Side-chain substitutions in a nanobody against a DUF559 domain-containing protein

The target is a DUF559 domain-containing protein from Bacteria candidate phyla, possibly a single domain of it: MTKIYARKDRKIIRNKLRQNMTKSETVFWKYAKRKNLGYLFRRQYSIGKYIVDFYCPALKLIIEIDGITHLDEDVYNNDVIRQKYLENLGHKILRFKSEEILLNLHAVLENLSIYLKEREKQLQTSASPLPSLRRSGTSS

The starting nanobody, numbered sequentially along its chain, is: DVQLQASGGGSVQAGGSLRLSCVASQNLSRFNLLGWYRQVPGSQRERVALIFGNAPLYAGSVEGRFTISRDNAKNSIYLQMNNLKPEDSAVYYCRAQTTRAYWGQGTQVTVSS

Predicted structure:
Amino acid sequence: MTKIYARKDRKIIRNKLRQNMTKSETVFWKYAKRKNLGYLFRRQYSIGKYIVDFYCPALKLIIEIDGITHLDEDVYNNDVIRQKYLENLGHKILRFKSEEILLNLHAVLENLSIYLKEREKQLQTSASPLPSLRRSGTSS
Amino acid sequence: DVQLQASGGGSVQAGGSLRLSCVASQNLSRFNLLGWYRQVPGSQRERVALIFGNAPLYAGSVEGRFTISRDNAKNSIYLQMNNLKPEDSAVYYCRAQTTRAYWGQGTQVTVSS
């Protein structure tokens, strides 16, 4: 298994990025840390050559706040390459704008909780499409 | 307040395709959870597809056949439905959520064998 997660040199970089964490990332982390959302999240986590804002290993789920804008074609193209790389490793990527976190946190957290539970169900059934999918389709 | 106008339903034979549309009366970018639900008479509404931000999830019965998408420039949510089956027949409702949920009025999909 390749070591595409958490490397020593990336750990030093992660510590510096934590010091520059934006206000919206700080607010989100308050509610995500210590399994407060029902799953373990890590912040400023390395996956390959990229550092992601928040990562849930159990769900292969990346959360990014105030992602890259379309101000520059090169920045946009590099973000597309980054996203494809991470998705090819089997990750889902959720992107929030800072204003969603700062102005609408309660709804974001409620909706995120729904998504996390559905993602967990998806991963539990993805290795074998078993009859449990039929029972999941009947829940209200 | 926010209104959602659903359209694109109709009658189609099994194996056919339909594209549902849902137009929001306000800027769609303010909603971080969007979805499509369906209901047959006498049953509860069931979740068909979610999109949270730009990350879609599907019910197992429709995965690989249906695609949810959003177009913030057009204030629209879409459900592309391919390889339709008679059991897909239902009234389809779009939903948009922030602090409260808003529902479209529904659009009928009828798939004949």
């Amino acid at each position: 298994m390749t070591k595409i997660y958490a490397r020593k040199d990336r750990k030093i970089i992660r510590n510096k990025l934590r010091q520059n964490m934006t206000k919206s990332e700080t607010v989100f982390w308050k509610y995500a840390k210590r399994k407060n959302l029902g799953y373990l999240f890590r912040r400023q986590y390395s996956i390959g050559k990229y550092i992601v804002d928040f990562y849930c290993p159990a769900l292969k789920l990346i959360i990014e706040i105030d992602g890259i804008t379309h101000l520059d074609e090169d920045v946009y193209n590099n973000d597309v390459i980054r996203q494809k790389y991470l998705e090819n490793l089997g990750h889902k990527i959720l992107r929030f704008k800072s204003e969603e976190i700062l102005l609408n946190l309660h709804a974001v957290l409620e909706n995120l909780s729904i998504y996390l539970k559905e993602r967990e169900k998806q991963l539990q059934t993805s290795a074998s499409p078993l009859p449990s999918l039929r029972r999941s389709g009947t829940s209200s | 307040d926010v209104q959602l106008q659903a359209s694109g339903g109709g009658s189609v034979q099994a194996g056919g395709s339909l594209r549902l549309s849902c137009v929001a009366s306000q800027n769609l970018s303010r909603f971080n959870l969007l979805g499509w639900y369906r209901q047959v008479p006498g049953s509860q509404r069931e979740r068909v597809a979610l999109i949270f931000g730009n990350a879609p999830l599907y019910a197992g019965s429709v995965e690989g056949r249906f695609t949810i998408s959003r177009d913030n420039a057009k204030n629209s949510i879409y459900l592309q439905m391919n390889n339709l089956k008679p059991e897909d027949s239902a009234v389809y409702y779009c939903r948009a959520q922030t602090t409260r949920a808003y529902w479209g009025q529904g659009t009928q999909v009828t798939v004949s064998s």

All structures and binding effects described here are predicted by computation, and none is an experimental observation.

(1) The first round introduces F52D into CDR2, and the modelled interaction is weaker than in the starting design, which remains the reference. The binder's Phe52 lies against target residues Leu94, Phe96, Asn111, Leu112 and Tyr115, whereas the aspartate variant has no reliable placement. A charged carboxylate is probably too costly to bury in this largely hydrophobic patch.

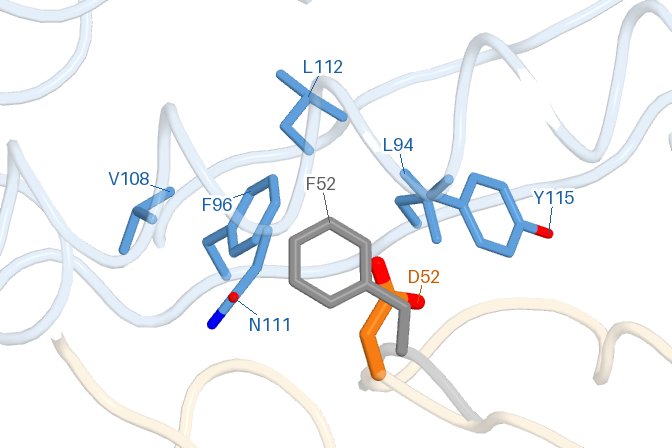
F52D, overlaid on the earlier pose near target Leu94, Phe96 and Tyr115, with the old side chain gray, the new one orange and target residues blue. Each close-up shows one of several predicted models, with close polar atoms joined by dashes; the text counts only contacts that most of the models share.

(2) N32L, in CDR1, makes the modelled interaction much stronger and is adopted as the reference. The binder's Asn32 hydrogen-bonds to target Asn111; leucine instead rests on Ala107 and Val108, nonpolar helix residues that plausibly suit it better. The pose also moves: binder Leu33 reaches target Ile114, Leu50 reaches Glu118, and Thr98 gains a backbone hydrogen bond to Asn111, while Gln97 loses its bond to that residue. Some of the benefit may come from this rearrangement.

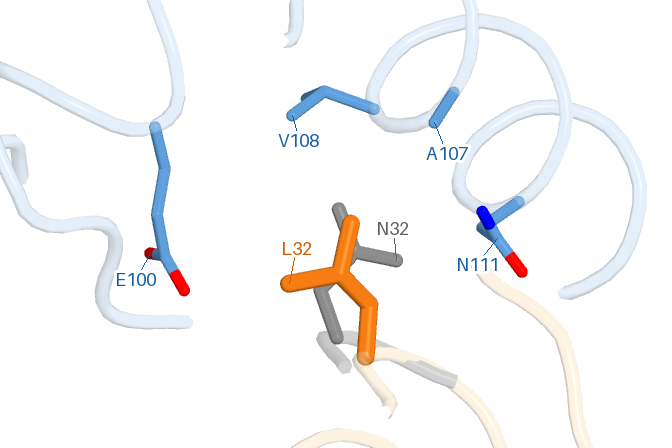
N32L with target Glu100, Ala107, Val108 and Asn111.

(3) With L57Y in CDR2, the modelled interaction becomes far weaker, and the reference is unchanged. The binder's Leu57 fits against target Lys92, Tyr115, Glu118 and Arg119, whose side chains all offer carbon surface despite their polar ends. No dependable pose emerges with tyrosine, suggesting that its long, rigid ring fits poorly among them.

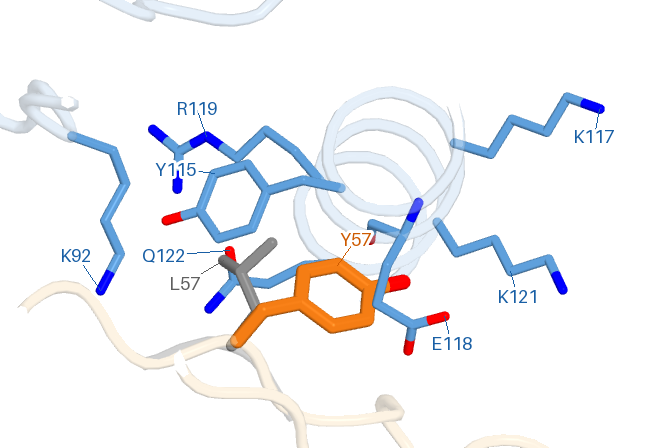
L57Y, superposed on the earlier pose, with target Lys92, Tyr115, Glu118 and Arg119.

(4) The CDR2 substitution A59V weakens the modelled interaction and is set aside. The binder's Ala59 has no consistent contact with the target, and valine only grazes target Glu118. So small a change in contacts does not explain the loss.

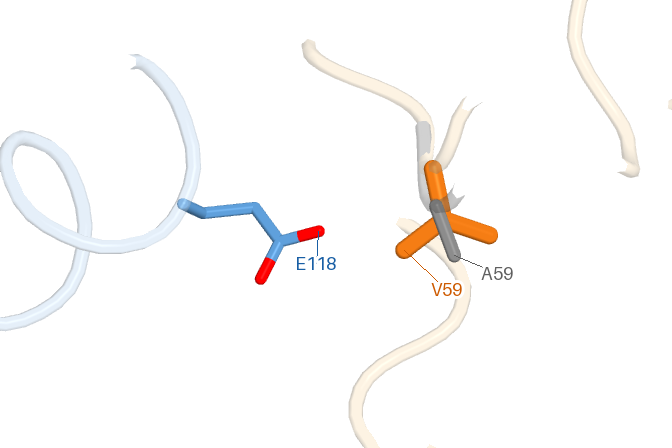
A59V beside target Glu118.

(5) This round tests L57F, which leaves the modelled interaction much weaker and is not retained. In place of the binder leucine's contacts with target Lys92, Tyr115, Glu118 and Arg119, there is no well-defined pose. Phenylalanine lacks tyrosine's hydroxyl yet also fares badly, so the shape or bulk of the ring is the likelier difficulty.

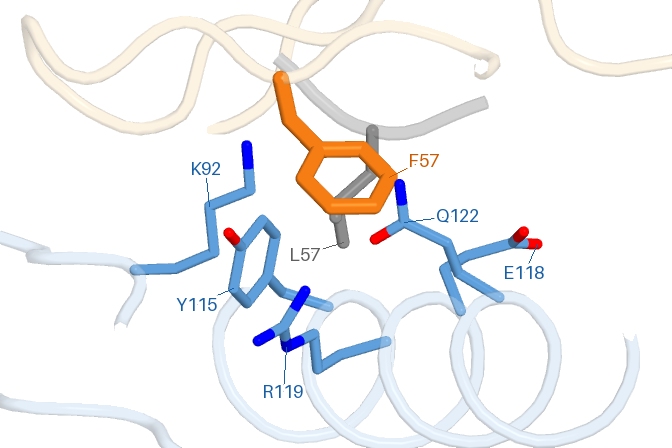
L57F with target Lys92, Tyr115, Glu118, Arg119 and Gln122.

(6) A55Q, also in CDR2, weakens the modelled interaction markedly, so the reference stands. The binder's Ala55 makes a backbone hydrogen bond to target Tyr115. Glutamine lies against target Leu94 but lacks that bond, perhaps because making room for a longer side chain displaces the loop's main chain.

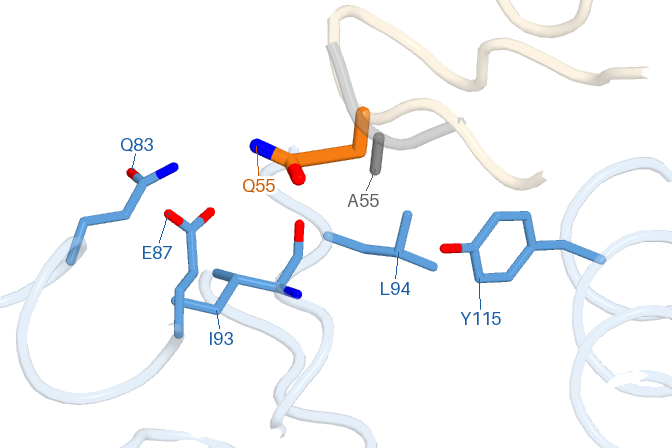
A55Q with target Ile93, Leu94 and Tyr115.

(7) After F52L the modelled interaction is stronger, and this variant, carrying N32L as well, becomes the reference. The binder's Leu52 touches the same target residues as phenylalanine: Leu94, Phe96, Asn111, Leu112 and Tyr115. Meanwhile binder Ala55 settles against target Leu94 and Tyr115, and Gln97 recovers its hydrogen bond to Asn111. Unlike aspartate, leucine keeps the site hydrophobic, and its smaller volume may let neighboring residues sit closer.

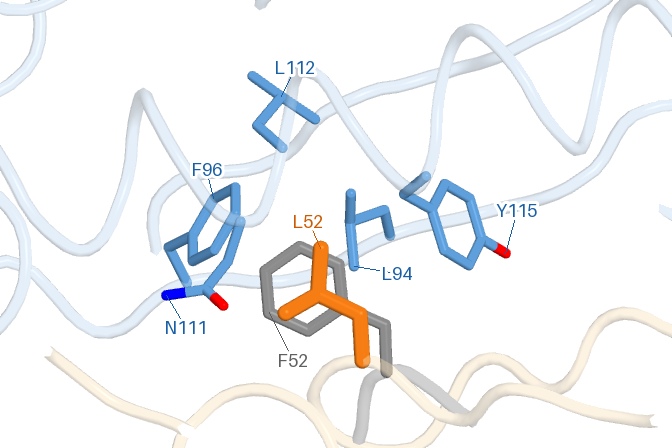
F52L among target Leu94, Phe96, Asn111, Leu112 and Tyr115.

(8) L57F is tried on the updated reference, where it makes the modelled interaction far weaker and is again discarded. The binder's Leu57 now contacts target Tyr115, Glu118 and Arg119, while the phenylalanine variant cannot be positioned with any certainty. Shrinking residue 52 does not appear to create room for a ring here.

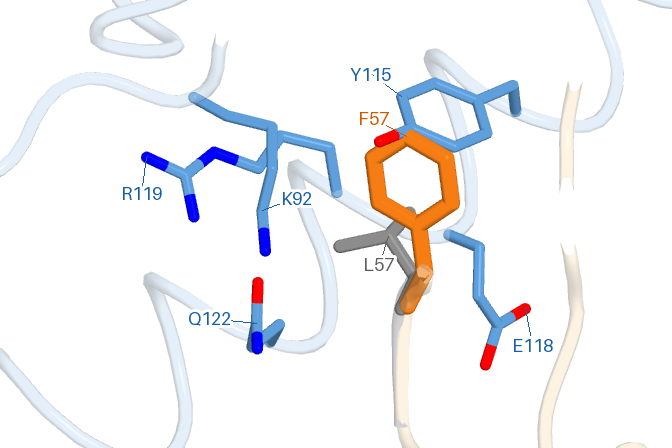
L57F, overlaid on the earlier pose, near target Tyr115, Glu118 and Arg119.

(9) The substitution A55F produces a much weaker modelled interaction, and alanine is kept. The binder's Ala55 nestles against target Leu94 and Tyr115, with its backbone hydrogen bond to the latter; phenylalanine yields no settled arrangement. Since both a polar and a nonpolar enlargement are unfavorable, space seems to be the constraint.

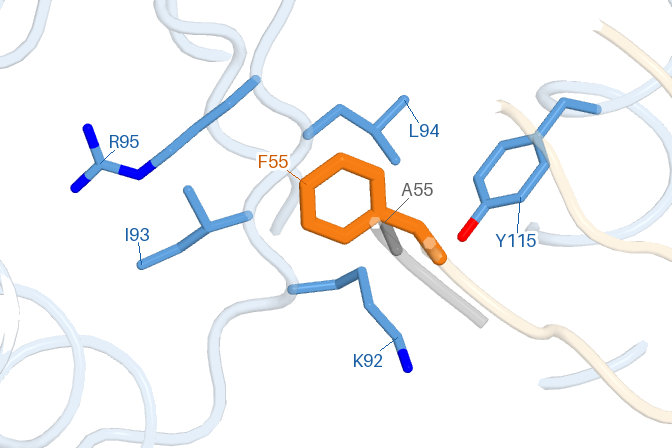
A55F with target Lys92, Ile93, Leu94, Arg95 and Tyr115.

(10) Under A55P the modelled interaction weakens sharply, leaving the reference as it is. The binder's Pro55 only brushes target Ile93 and Leu94, and alanine's contacts with Tyr115 disappear. In the altered pose, binder Leu32 slides from target Ala107 and Val108 to Leu103 and Asn104, and Leu33 leaves Ile114, which Arg47 now touches. Proline restricts the backbone and has no amide hydrogen, either of which could disturb the loop's close fit.

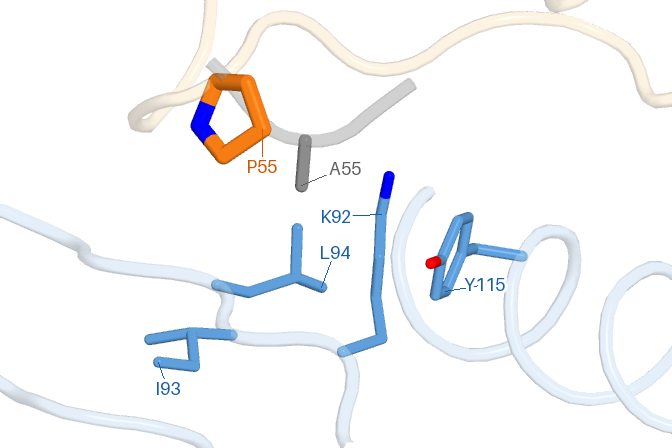
A55P with target Lys92, Ile93, Leu94 and Tyr115.

(11) Q97K, in CDR3, strengthens the modelled interaction and joins N32L and F52L in the reference. The binder's Gln97 touches and hydrogen-bonds to target Asn111. Lysine preserves the hydrogen bond, adds a salt bridge to target Glu110 and lies along Ile114. The gain probably reflects both parts of the side chain, a positive tip for the acid and a carbon stem for the isoleucine.

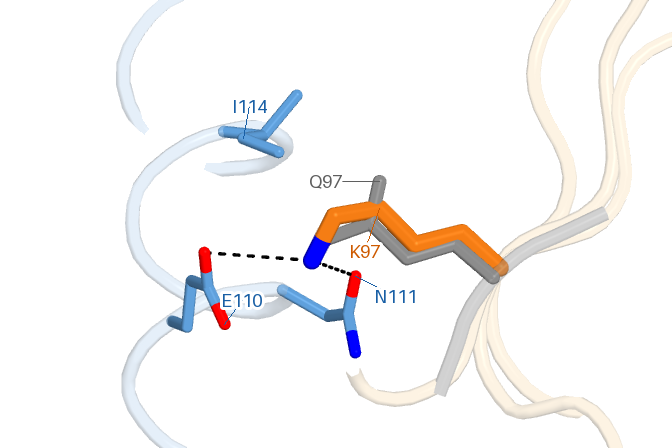
Q97K with target Glu110, Asn111 and Ile114.

(12) A weaker modelled interaction follows from L33S in CDR1, which is not carried forward. The binder's Leu33 covers target Asn111 and Ile114, whereas serine offers only a hydrogen bond to Asn111. Binder Lys97 loses its contacts with both residues, Leu50 trades target Glu118 for Tyr115, and Leu32 picks up Glu100. The new bond apparently cannot replace leucine's nonpolar bulk, which may also help to position Lys97.

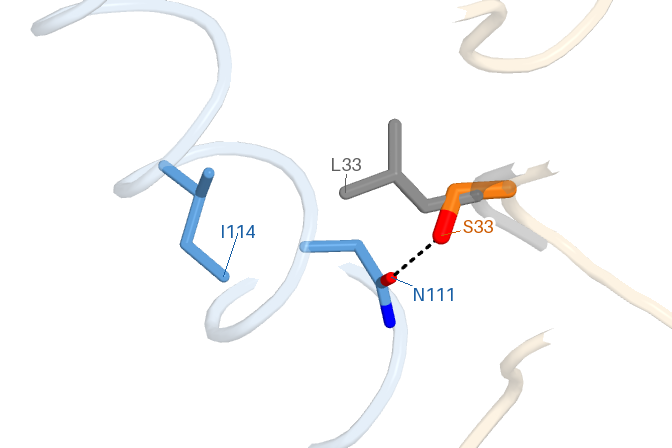
L33S beside target Asn111 and Ile114.

(13) This round's substitution is A55Y; the modelled interaction is far weaker, and the reference is retained. Where the binder's alanine fits against target Leu94 and Tyr115 and makes its backbone hydrogen bond, tyrosine gives no trustworthy pose. The result agrees with the inference that this site has little room beyond a methyl group.

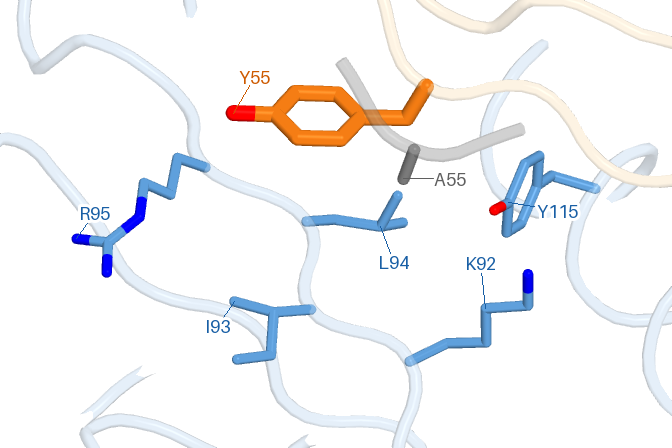
A55Y with target Lys92, Ile93, Leu94, Arg95 and Tyr115.

(14) L33P greatly weakens the modelled interaction and is dropped. The binder changes position, with Pro33 resting on target Asn104 and Ala107 instead of Asn111 and Ile114. Binder Asn54 gains packing and hydrogen bonds at target Arg95, but Leu32 loses Ala107, Val108 and Asn111. Like serine, proline gives up the Ile114 contact, and it may additionally distort CDR1.

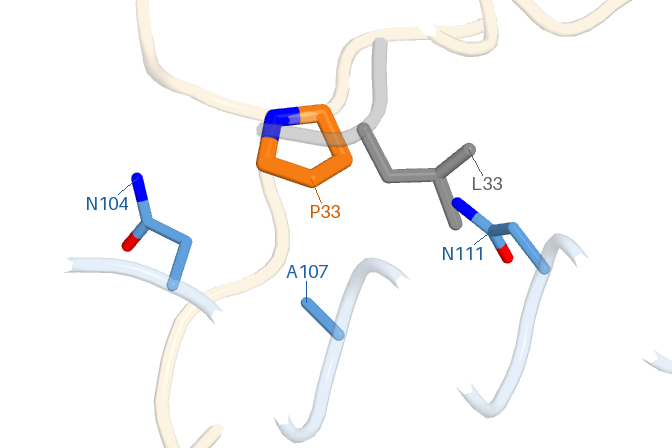
L33P, with the earlier binder overlaid on the new pose, near target Asn104, Ala107 and Asn111.

(15) With G53N in CDR2, the modelled interaction grows stronger, and the variant takes over as the reference. The binder's Gly53 has no lasting target contact, but asparagine hydrogen-bonds to target Glu100 and the backbone of Arg95. Its neighbor Asn54 now bonds to the backbone of target Ile93 and Arg95 and lies against Arg95. The two amides appear to secure the loop along the target's strand.

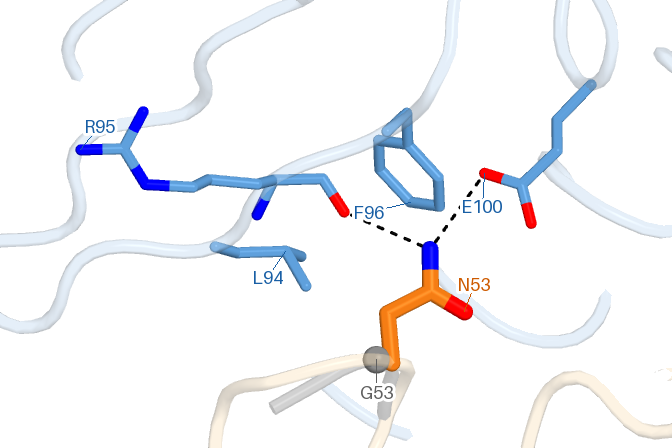
G53N with target Leu94, Arg95, Phe96 and Glu100.

(16) The modelled interaction weakens with N53D, so asparagine stays. The binder's Asp53 keeps a hydrogen bond to the backbone of target Arg95 and rests against that residue, but the bond to Glu100 is lost, as are binder Asn54's contacts with Ile93 and Arg95. Aspartate is similar in size but lacks the amide donor, and its charge is probably repelled by Glu100.

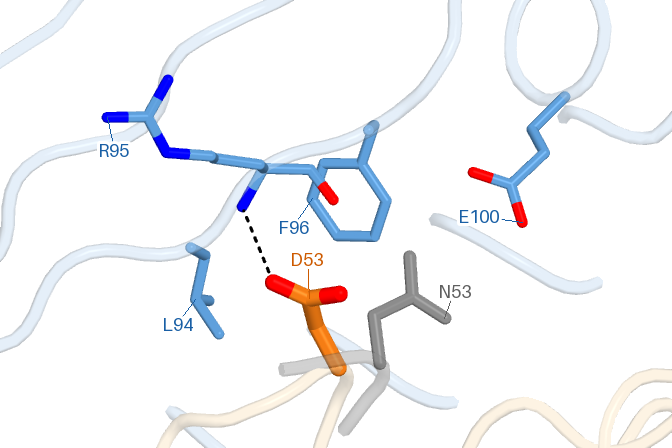
N53D with target Leu94, Arg95, Phe96 and Glu100.

(17) L57N gives a much weaker modelled interaction and does not replace the reference. The binder leucine's contacts with target Tyr115, Glu118 and Arg119 give way to an uncertain pose. Asparagine is branched like leucine but polar; taken with the aromatic variants, this suggests that the site needs both nonpolar character and moderate size.

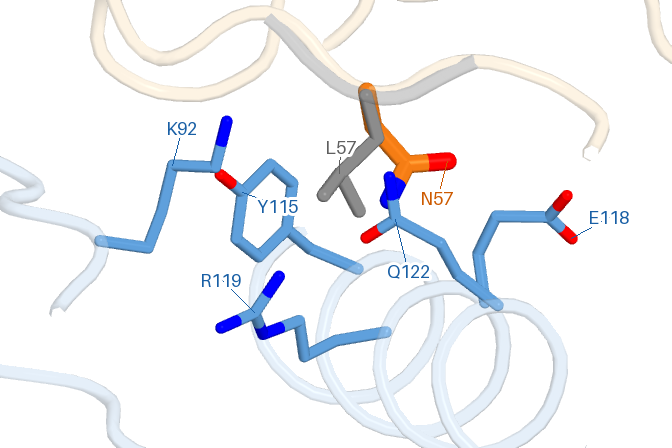
L57N, superposed on the earlier pose, near target Tyr115, Glu118 and Arg119.

The best design overall is the reference from round 15, which combines N32L, F52L, G53N and Q97K. Its interface is predicted with confidence, and its modelled interaction is much stronger than that of the starting nanobody.

Its sequence is: DVQLQASGGGSVQAGGSLRLSCVASQNLSRFLLLGWYRQVPGSQRERVALILNNAPLYAGSVEGRFTISRDNAKNSIYLQMNNLKPEDSAVYYCRAKTTRAYWGQGTQVTVSS

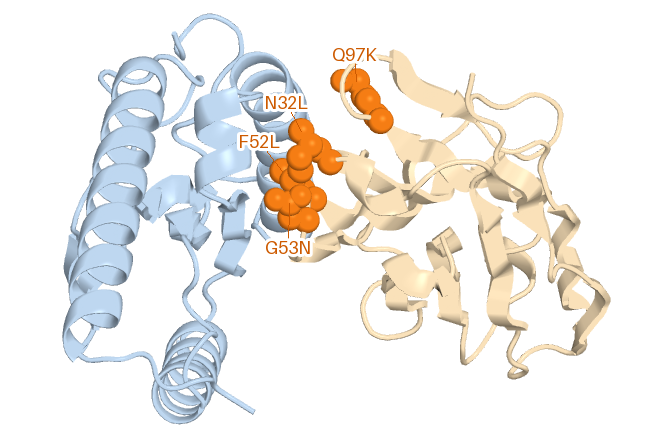
The final complex, with the target pale blue, the binder pale orange and the side chains that differ from the start shown as orange spheres.

Against this target, the predictions favor medium-sized aliphatic side chains at the core of the interface. Binder Leu52 fills the patch around target Leu94, Phe96, Leu112 and Tyr115, where leucine is preferred to phenylalanine. Along the target helix, binder Leu32 covers Ala107 and Val108, Leu33 covers Asn111 and Ile114, and Leu57 lies on Tyr115, Glu118 and Arg119. Binder position 55 does best as alanine, small enough to sit against target Leu94 and Tyr115 while keeping its backbone hydrogen bond.

Polar residues are favored where they meet complementary partners: a neutral amide at binder position 53 for target Glu100 and the Arg95 backbone, supported by Asn54, and a long positive side chain at 97 for target Glu110. The final model also pairs binder Arg47 and Leu50 with target Glu118, Pro56 with Lys92, Glu63 with Gln122 and Thr98 with Asn111, although no substitution tests these positions.

The predictions argue against aspartate at binder positions 52 and 53, serine or proline at 33, larger side chains or proline at 55, aromatic rings or asparagine at 57, and valine at 59. Positions 55 and 57 appear especially restrictive, since every substitution tried at either makes the modelled interaction far weaker.